Student: The target is a thioredoxin from Bacteroidota: MIAKFKNIINCKRPVLVDFYADWCGPCKQMPPILKQVKSELTENIKIIKVDVDRNPNIASKYKIRSIPTLMLFKDGELKWSGMGVRPASEVKSIVEQYL

The starting nanobody, numbered sequentially along its chain, is: QVQLVESGGGSVQAGGSLRLSCAASGQISDLRVVGWFRQAPGKEREGVAALRVSTLFMYYADSVKGRFTVSLDNAKNTVYLQMNSLKPEDTALYYCAAIPKKRRKIPSLDDADYWGQGTQVTVSA

The two are predicted to dock like this:
């Protein structure tokens, strides 16, 4: 599981990770925001979701305490993180810094 | 069967602080998720903050992020909501909700099994 995650984020393309849980009300606002970001950036971004209840080792490794949390990786390295729901324009602007 | 009883509400001026308590009749370790909702007159119920008991993962509504903190005291069998920098918009009936450990799949907290009766918070300008 954590080895699979490390392979996914080890990518020349930026990888945006949405850390969430099913019981988290605000987390439900993220999917439409990320869909908009993906539609605008298309093949220039990879977006994945990580359920913190199902992946506690990944959450622990990156010290996730609050959800939702977005993290941006490139070449296996964490480049940016932000807690809470954020507008699609903000997320897109952040990702464009690492294209 | 778990009963949830809120306390700590009251009146405060804008910029002030309050701490709400949610006391559980059973062991809080028997719950998976405990959280806080609020409802102002004429408005829809709003999730405010919640935590997963076993891991302490938490969420906050955007409107309270950075001002409110949810926490757990196992010894006192109580979940707290620390509310700082209060605004008139925070005026509402605040109540807690909980999902029991025996739920196989954890639902949204909006579908919680146990609900308290609430404690009023009033923030004056």
């Amino acid at each position: 599981m954590i080895a699979k995650f490390k392979n996914i984020i080890n990518c020349k393309r930026p990888v945006l990770v949405d850390f969430y849980a099913d019981w988290c009300g605000p987390c439900k606002q993220m999917p439409p925001i990320l869909k908009q970001v993906k539609s605008e950036l298309t093949e220039n971004i990879k977006i994945i979701k990580v359920d913190v209840d199902r992946n506690p080792n990944i959450a622990s490794k990156y010290k996730i305490r609050s959800i939702p949390t977005l993290m941006l990786f490139k070449d296996g390295e964490l480049k940016w993180s932000g807690m809470g729901v954020r507008p699609a324009s903000e997320v897109k602007s952040i990702v464009e810094q690492y294209l | 069967q778990v009963q949830l009883v809120e306390s700590g509400g009251g009146s405060v001026q804008a910029g002030g602080s309050l701490r709400l308590s949610c006391a559980a009749s059973g062991q809080i370790s028997d719950l998976r998720v405990v959280g806080w909702f609020r409802q102002a007159p004429g408005k829809e119920r709003e999730g405010v903050a919640a935590l997963r008991v076993s891991t302490l993962f938490m969420y906050y509504a955007d409107s309270v992020k950075g001002r409110f903190t949810v926490s757990l005291d196992n010894a006192k069998n109580t979940v707290y909501l620390q509310m700082n920098s209060l605004k008139p918009e925070d005026t509402a009936l605040y109540y807690c909700a909980a999902i029991p450990k025996k739920r196989r799949k954890i639902p949204s907290l909006d579908d919680a099994d146990y609900w308290g009766q609430g404690t009023q918070v009033t923030v004056s300008a």

How does it sit?

Tutor: Every structure and outcome here is a computed prediction, with nothing measured. Binder Val33, Ala50, Arg52, Phe57, Tyr59 and Ile106 surround target Trp23, and Arg52 forms a salt bridge with target Asp53. In the binder's CDR2 loop, Met58 pairs backbones with target Arg65 and Ile67. In CDR3, Leu109 does so with target Trp23, while Ser108 hydrogen-bonds to target Lys28.

Student: The first candidate mutates binder valine 33 to phenylalanine, phenylalanine 57 to glycine, methionine 58 to leucine and isoleucine 106 to tyrosine. Besides Trp23, Phe57 touches target Val52, Ala59, Ile64 and Arg65. Does this undermine the starting design?

Tutor: Yes, predicted binding falls, and no reliable pose emerges. Glycine may leave a hydrophobic gap, but any of the four could be responsible.

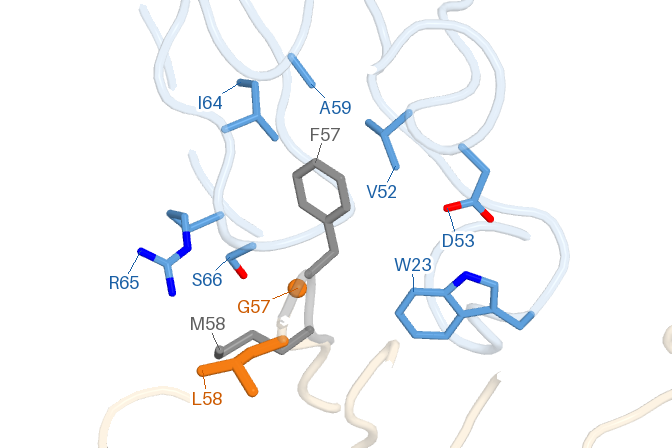
Phenylalanine 57 to glycine and methionine 58 to leucine, overlaid on the earlier pose near target Trp23 and Arg65, with old side chains gray, new ones orange and target residues blue. In every panel, a dashed line is a polar contact in that particular model; some don't hold up in repeat predictions, and the text doesn't count them.

Student: Tell me plainly whether phenylalanine 57 to tryptophan alone, on that same patch, helps or harms.

Tutor: Neither, really, as predicted. Its placement is too uncertain to interpret, and the starting design remains the parent sequence.

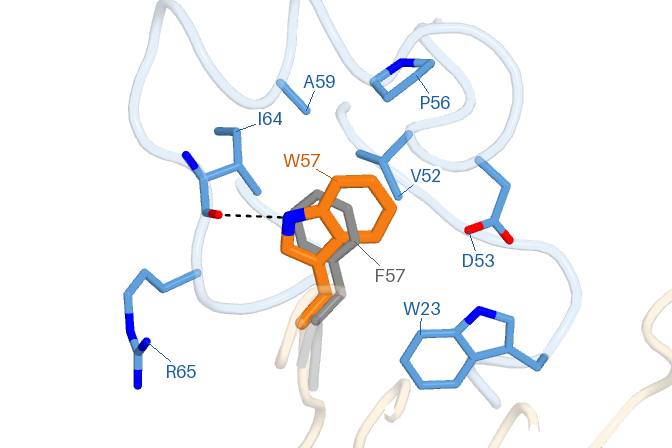
Phenylalanine 57 to tryptophan, near target Trp23, Val52 and Ile64.

Student: Does phenylalanine 57 to tyrosine, with leucine 109 to asparagine at the backbone bond to target Trp23, weaken or strengthen association?

Tutor: It is predicted to weaken it. Both add polarity, which may suit these sites poorly, but there is no trustworthy pose to check.

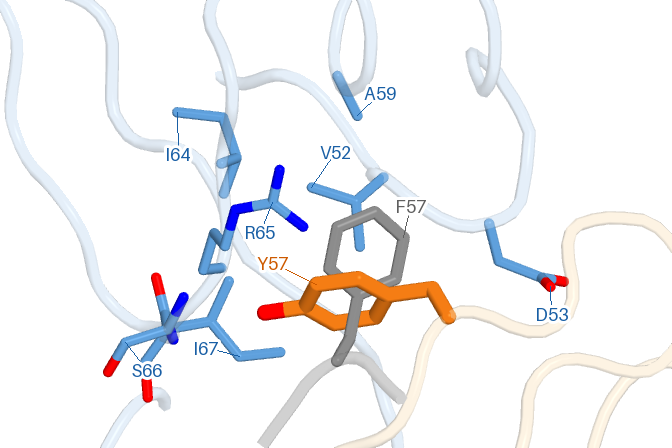
Phenylalanine 57 to tyrosine, near target Val52, Ile64 and Arg65.

Student: Rate alanine 50 to arginine, against target Trp23, with methionine 58 to glutamine, which replaces a side chain resting on target Ser66.

Tutor: Most likely harmful to predicted binding. The pose is unresolved, though a long, charged arginine could plausibly crowd the tryptophan.

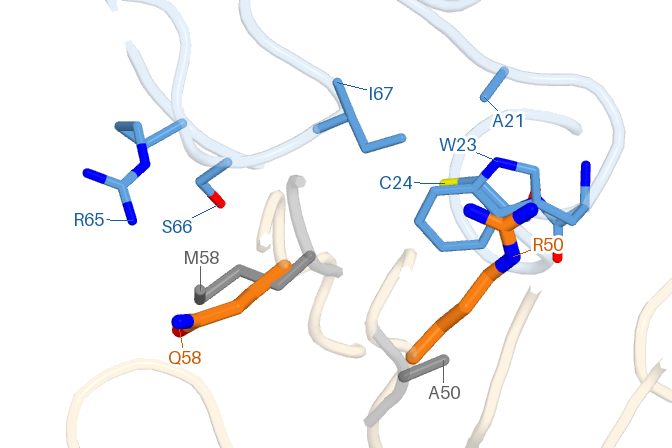
Alanine 50 to arginine and methionine 58 to glutamine, overlaid on the earlier pose near target Trp23 and Ser66.

Student: Does leucine 109 to phenylalanine alone, at the backbone bond to target Trp23, undermine the parent sequence?

Tutor: No, it builds on it with a large predicted gain and becomes the parent sequence. The backbone bond persists, and binder Ala50 loses its Trp23 contact. The ring may steady the loop, but the contacts don't explain the gain.

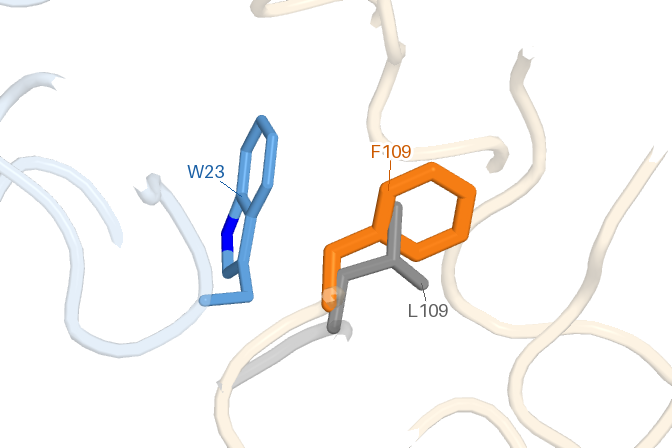
Leucine 109 to phenylalanine, beside target Trp23.

Student: Does valine 33 to alanine, on target Trp23, help or harm when paired with aspartate 110 to asparagine, which has no steady contact?

Tutor: It harms predicted binding. The pose shifts, with binder Asn110 reaching Trp23 and Ala33 losing hold. Valine's bulk may help seat that ring.

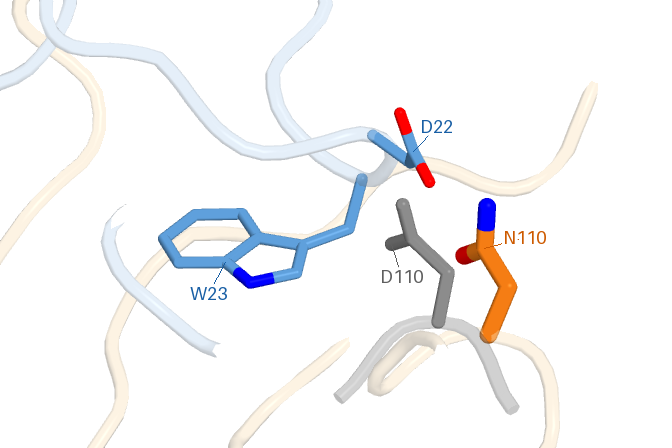
Aspartate 110 to asparagine near target Asp22 and Trp23, with the old binder overlaid on the new pose.

Student: Next come leucine 51 to glycine, phenylalanine 57 to leucine, tyrosine 59 to arginine and serine 108 to arginine. Leu51 grazes target Trp23, Phe57 covers its patch, Tyr59 touches target Trp23, Cys24, Pro26 and Ile67, and Ser108 bonds to target Lys28. Weaker or stronger?

Tutor: Far weaker, by prediction. In a different pose, binder Arg59 moves to target Val52, Ile64 and Arg65, and Leu57 leaves Trp23. Binder Arg108 gains a salt bridge to target Asp22 but nears target Arg54's like charge. Losing the ring at 59 may contribute.

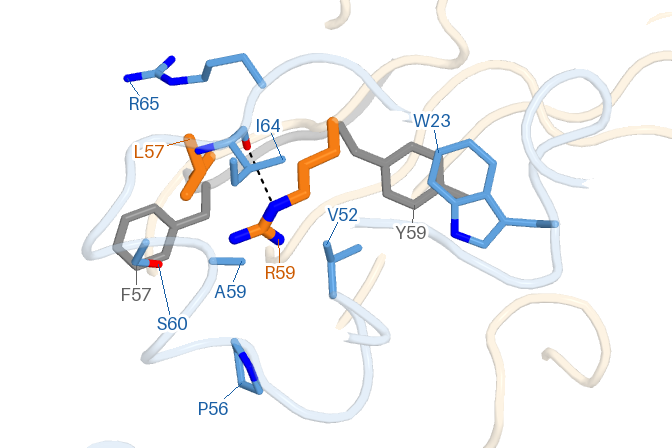
Tyrosine 59 to arginine and phenylalanine 57 to leucine near target Trp23 and Arg65, with the old binder overlaid on the new pose.

Student: Rate phenylalanine 57 to leucine, methionine 58 to glutamine, tyrosine 59 to phenylalanine and isoleucine 106 to leucine, spanning the contacts with target Trp23 and Arg65 through Ile67.

Tutor: Most likely neutral in the prediction, so the parent sequence stays. Binder Leu57 still covers target Val52 and Ile64, Gln58 keeps the backbone bonds, and Phe59 and Leu106 keep their predecessors' contacts. Tyr59's hydroxyl appears dispensable.

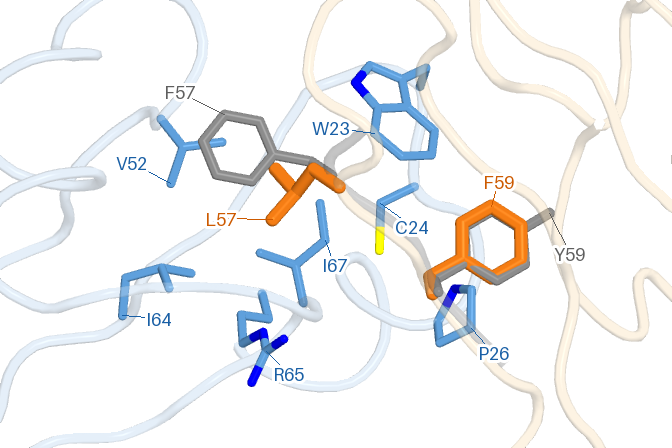
Phenylalanine 57 to leucine and tyrosine 59 to phenylalanine, near target Trp23, Pro26 and Ile67.

Student: Leu51 grazes target Trp23, and Ser108 bonds to target Lys28. Do leucine 51 to tryptophan and serine 108 to threonine undermine the parent sequence?

Tutor: Yes, predicted binding drops sharply. Binder Thr108 loses that bond, and Trp51 adds no real contact. Either the lost bond or strain from the bulky ring could be responsible.

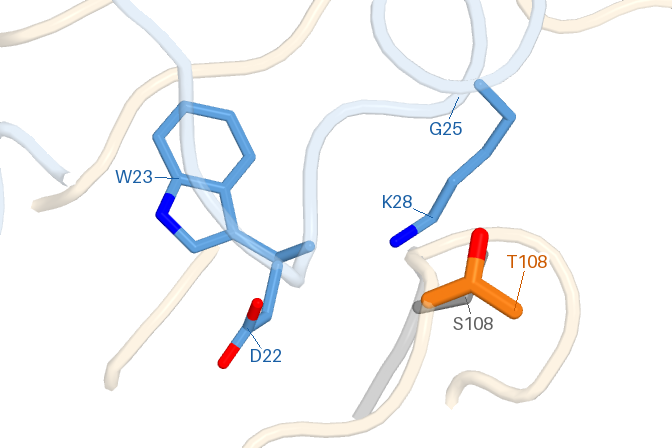
Serine 108 to threonine, near target Asp22, Trp23 and Lys28.

Student: Do valine 34 to alanine, with no steady contact, and phenylalanine 57 to isoleucine, on the target's Val52 patch, help or harm?

Tutor: They help predicted binding greatly, and both enter the parent sequence. Binder Ile57 touches only target Val52 and Ile67, while Ala34 still makes no contact. A compact branched side chain may fit better, or Ala34 may act indirectly.

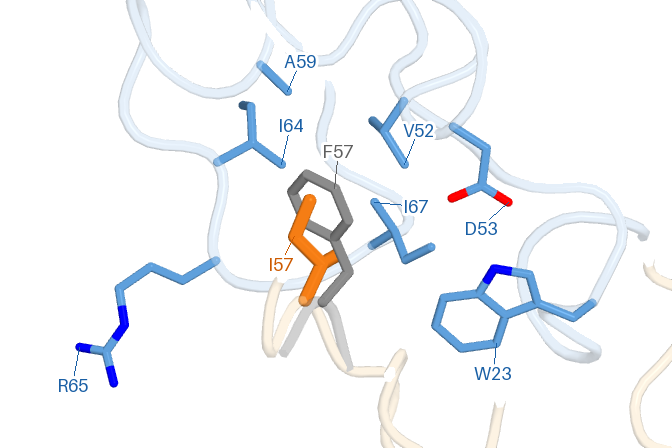
Phenylalanine 57 to isoleucine, near target Val52 and Ile67.

Student: Now arginine 32 to tyrosine, leucine 56 to glycine, methionine 58 to tyrosine and proline 107 to glycine. Arg32 has no steady contact, Leu56 brushes target Arg65, Met58 makes its backbone bonds, and Pro107 skims target Asp22 and Trp23. Weaker or stronger?

Tutor: Stronger, in the prediction, and all four carry forward. Binder Tyr32 packs against and hydrogen-bonds to target Asp53, and Tyr58 adds packing on target Arg65 and Ser66. The glycines remain marginal. The tyrosines plausibly contribute, though neither is isolated.

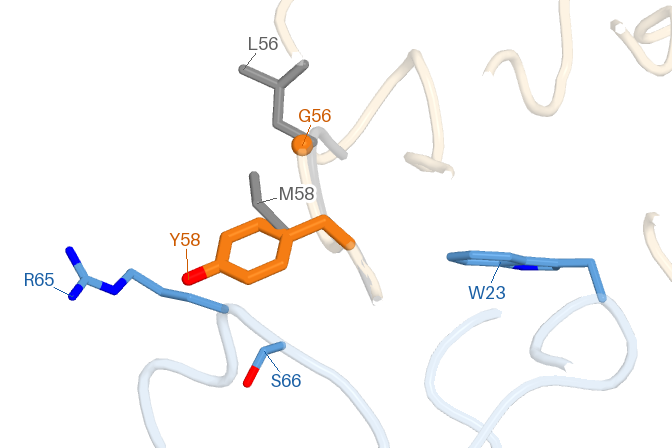
Methionine 58 to tyrosine and leucine 56 to glycine, near target Arg65 and Ser66.

Student: Rate isoleucine 57 to tyrosine, tyrosine 58 to methionine, glycine 107 to proline and serine 108 to threonine. The first two hold the contacts just described, and the others now only skim the target around Trp23.

Tutor: Most likely very harmful to predicted binding. Binder Tyr57 reaches target Ala59, Ile64 and Arg65 but leaves Ile67, Met58 keeps only backbone bonds, and Tyr32 stops packing on target Asp53. Wider contact at 57 apparently need not mean better fit.

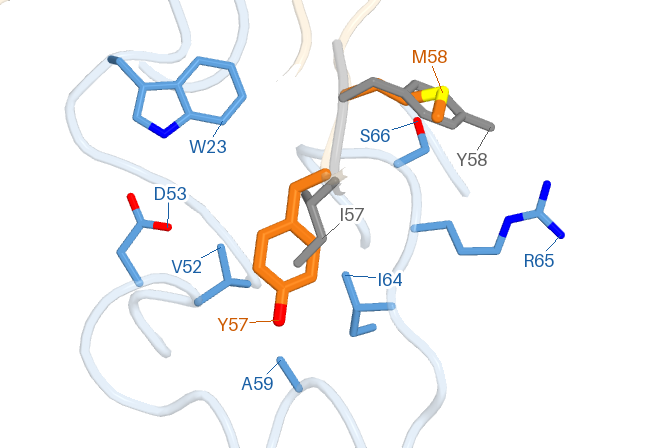
Isoleucine 57 to tyrosine and tyrosine 58 to methionine, near target Val52 and Arg65.

Student: Does tyrosine 58 to valine alone, over target Arg65 and Ser66, undermine the parent sequence?

Tutor: No, it is predicted to keep pace, and Tyr58 stays. Valine retains both backbone bonds and the Ser66 contact, suggesting the backbone matters more than the ring.

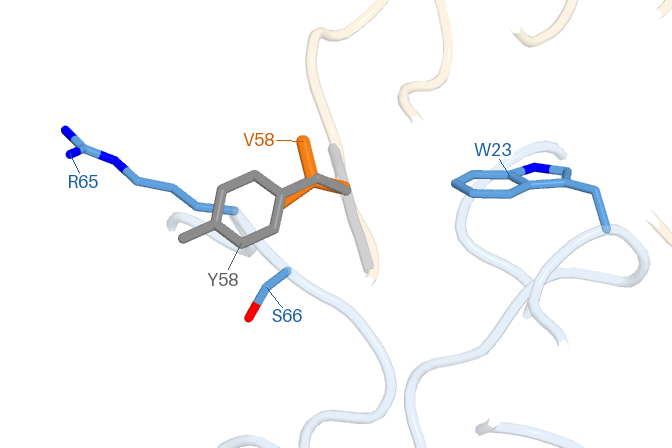
Tyrosine 58 to valine, beside target Arg65 and Ser66.

Student: Take isoleucine 57 to tyrosine, tyrosine 58 to threonine, isoleucine 106 to lysine and serine 108 to threonine. Ile106 rests on target Trp23, and the others sit as before. Help or harm?

Tutor: The predicted harm is large. Binder Lys106 and Ala50 lose Trp23, Tyr57 leaves target Ile67, and Tyr32 loses target Asp53, although Thr58 keeps the backbone bonds. Lysine is probably a poor substitute for hydrophobic cover on the tryptophan.

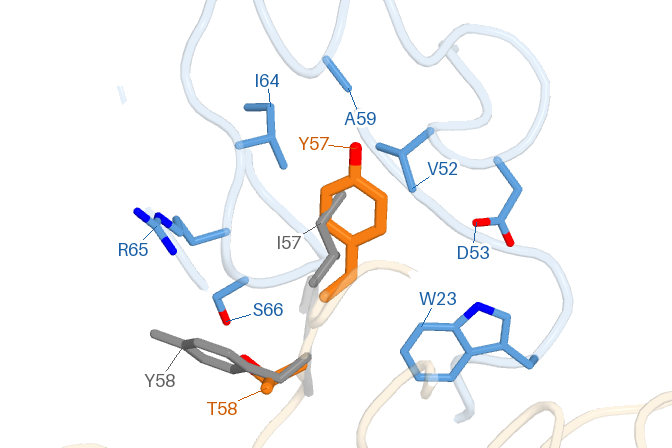
Isoleucine 57 to tyrosine and tyrosine 58 to threonine, near target Trp23, Val52 and Arg65.

Student: Tyr58 lies on target Arg65 and Ser66, and Phe109 now also packs on target Trp23. Do tyrosine 58 to lysine and phenylalanine 109 to asparagine weaken or strengthen association?

Tutor: They are predicted to weaken it. Binder Lys58 keeps only its backbone bonds. Asn109 still touches Trp23 but loses its backbone bond, and Ile106 lets go. The ring at 109 may organize this loop.

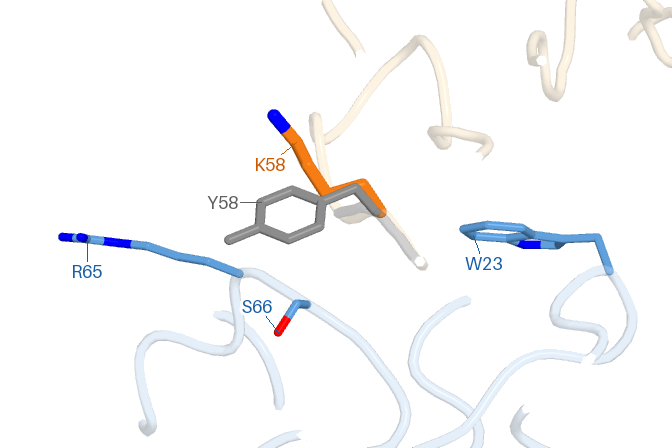
Tyrosine 58 to lysine, beside target Arg65 and Ser66.

Student: Rate serine 108 to tyrosine with phenylalanine 109 to leucine, where serine skims target Lys28 and phenylalanine holds target Trp23.

Tutor: Most likely harmful, as modelled. Binder Tyr108 packs on target Cys24, Gly25 and Lys28, but Leu109 hardly reaches Trp23. The new packing apparently cannot replace that hold.

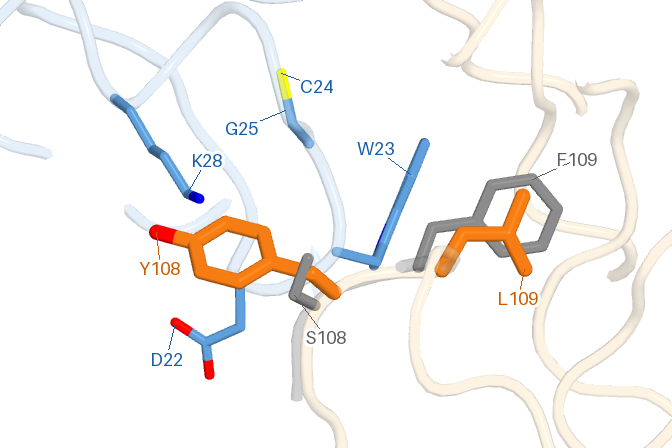
Serine 108 to tyrosine and phenylalanine 109 to leucine, near target Trp23, Gly25 and Lys28.

Student: Which design comes out best?

Tutor: The one combining Tyr32, Ala34, Gly56, Ile57, Tyr58, Gly107 and Phe109, with a confident interface and far better predicted binding than the start: QVQLVESGGGSVQAGGSLRLSCAASGQISDLYVAGWFRQAPGKEREGVAALRVSTGIYYYADSVKGRFTVSLDNAKNTVYLQMNSLKPEDTALYYCAAIPKKRRKIGSFDDADYWGQGTQVTVSA

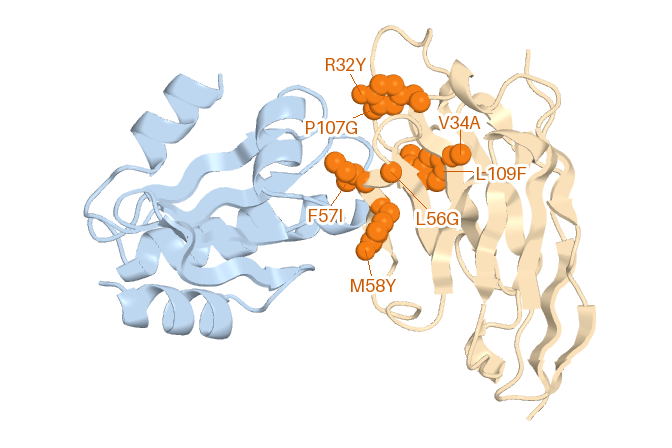
The final complex, with the target pale blue, the binder pale orange and mutated side chains as orange spheres.

Student: So what does this target want?

Tutor: The predictions favor enclosing target Trp23 with small or branched hydrophobic side chains at binder 33, 50 and 106, and rings at 59 and 109. Phe109 is the only gain traced to a single mutation. They favor a compact hydrophobe at 57 against target Val52 and Ile67, backbone pairing at 58, where side chains can vary, and binder Arg52 and Tyr32 facing target Asp53.

They disfavor new charges around Trp23, tyrosine at 57, asparagine at 109 and anything tried larger than serine at 108, though each of those appears only alongside other mutations.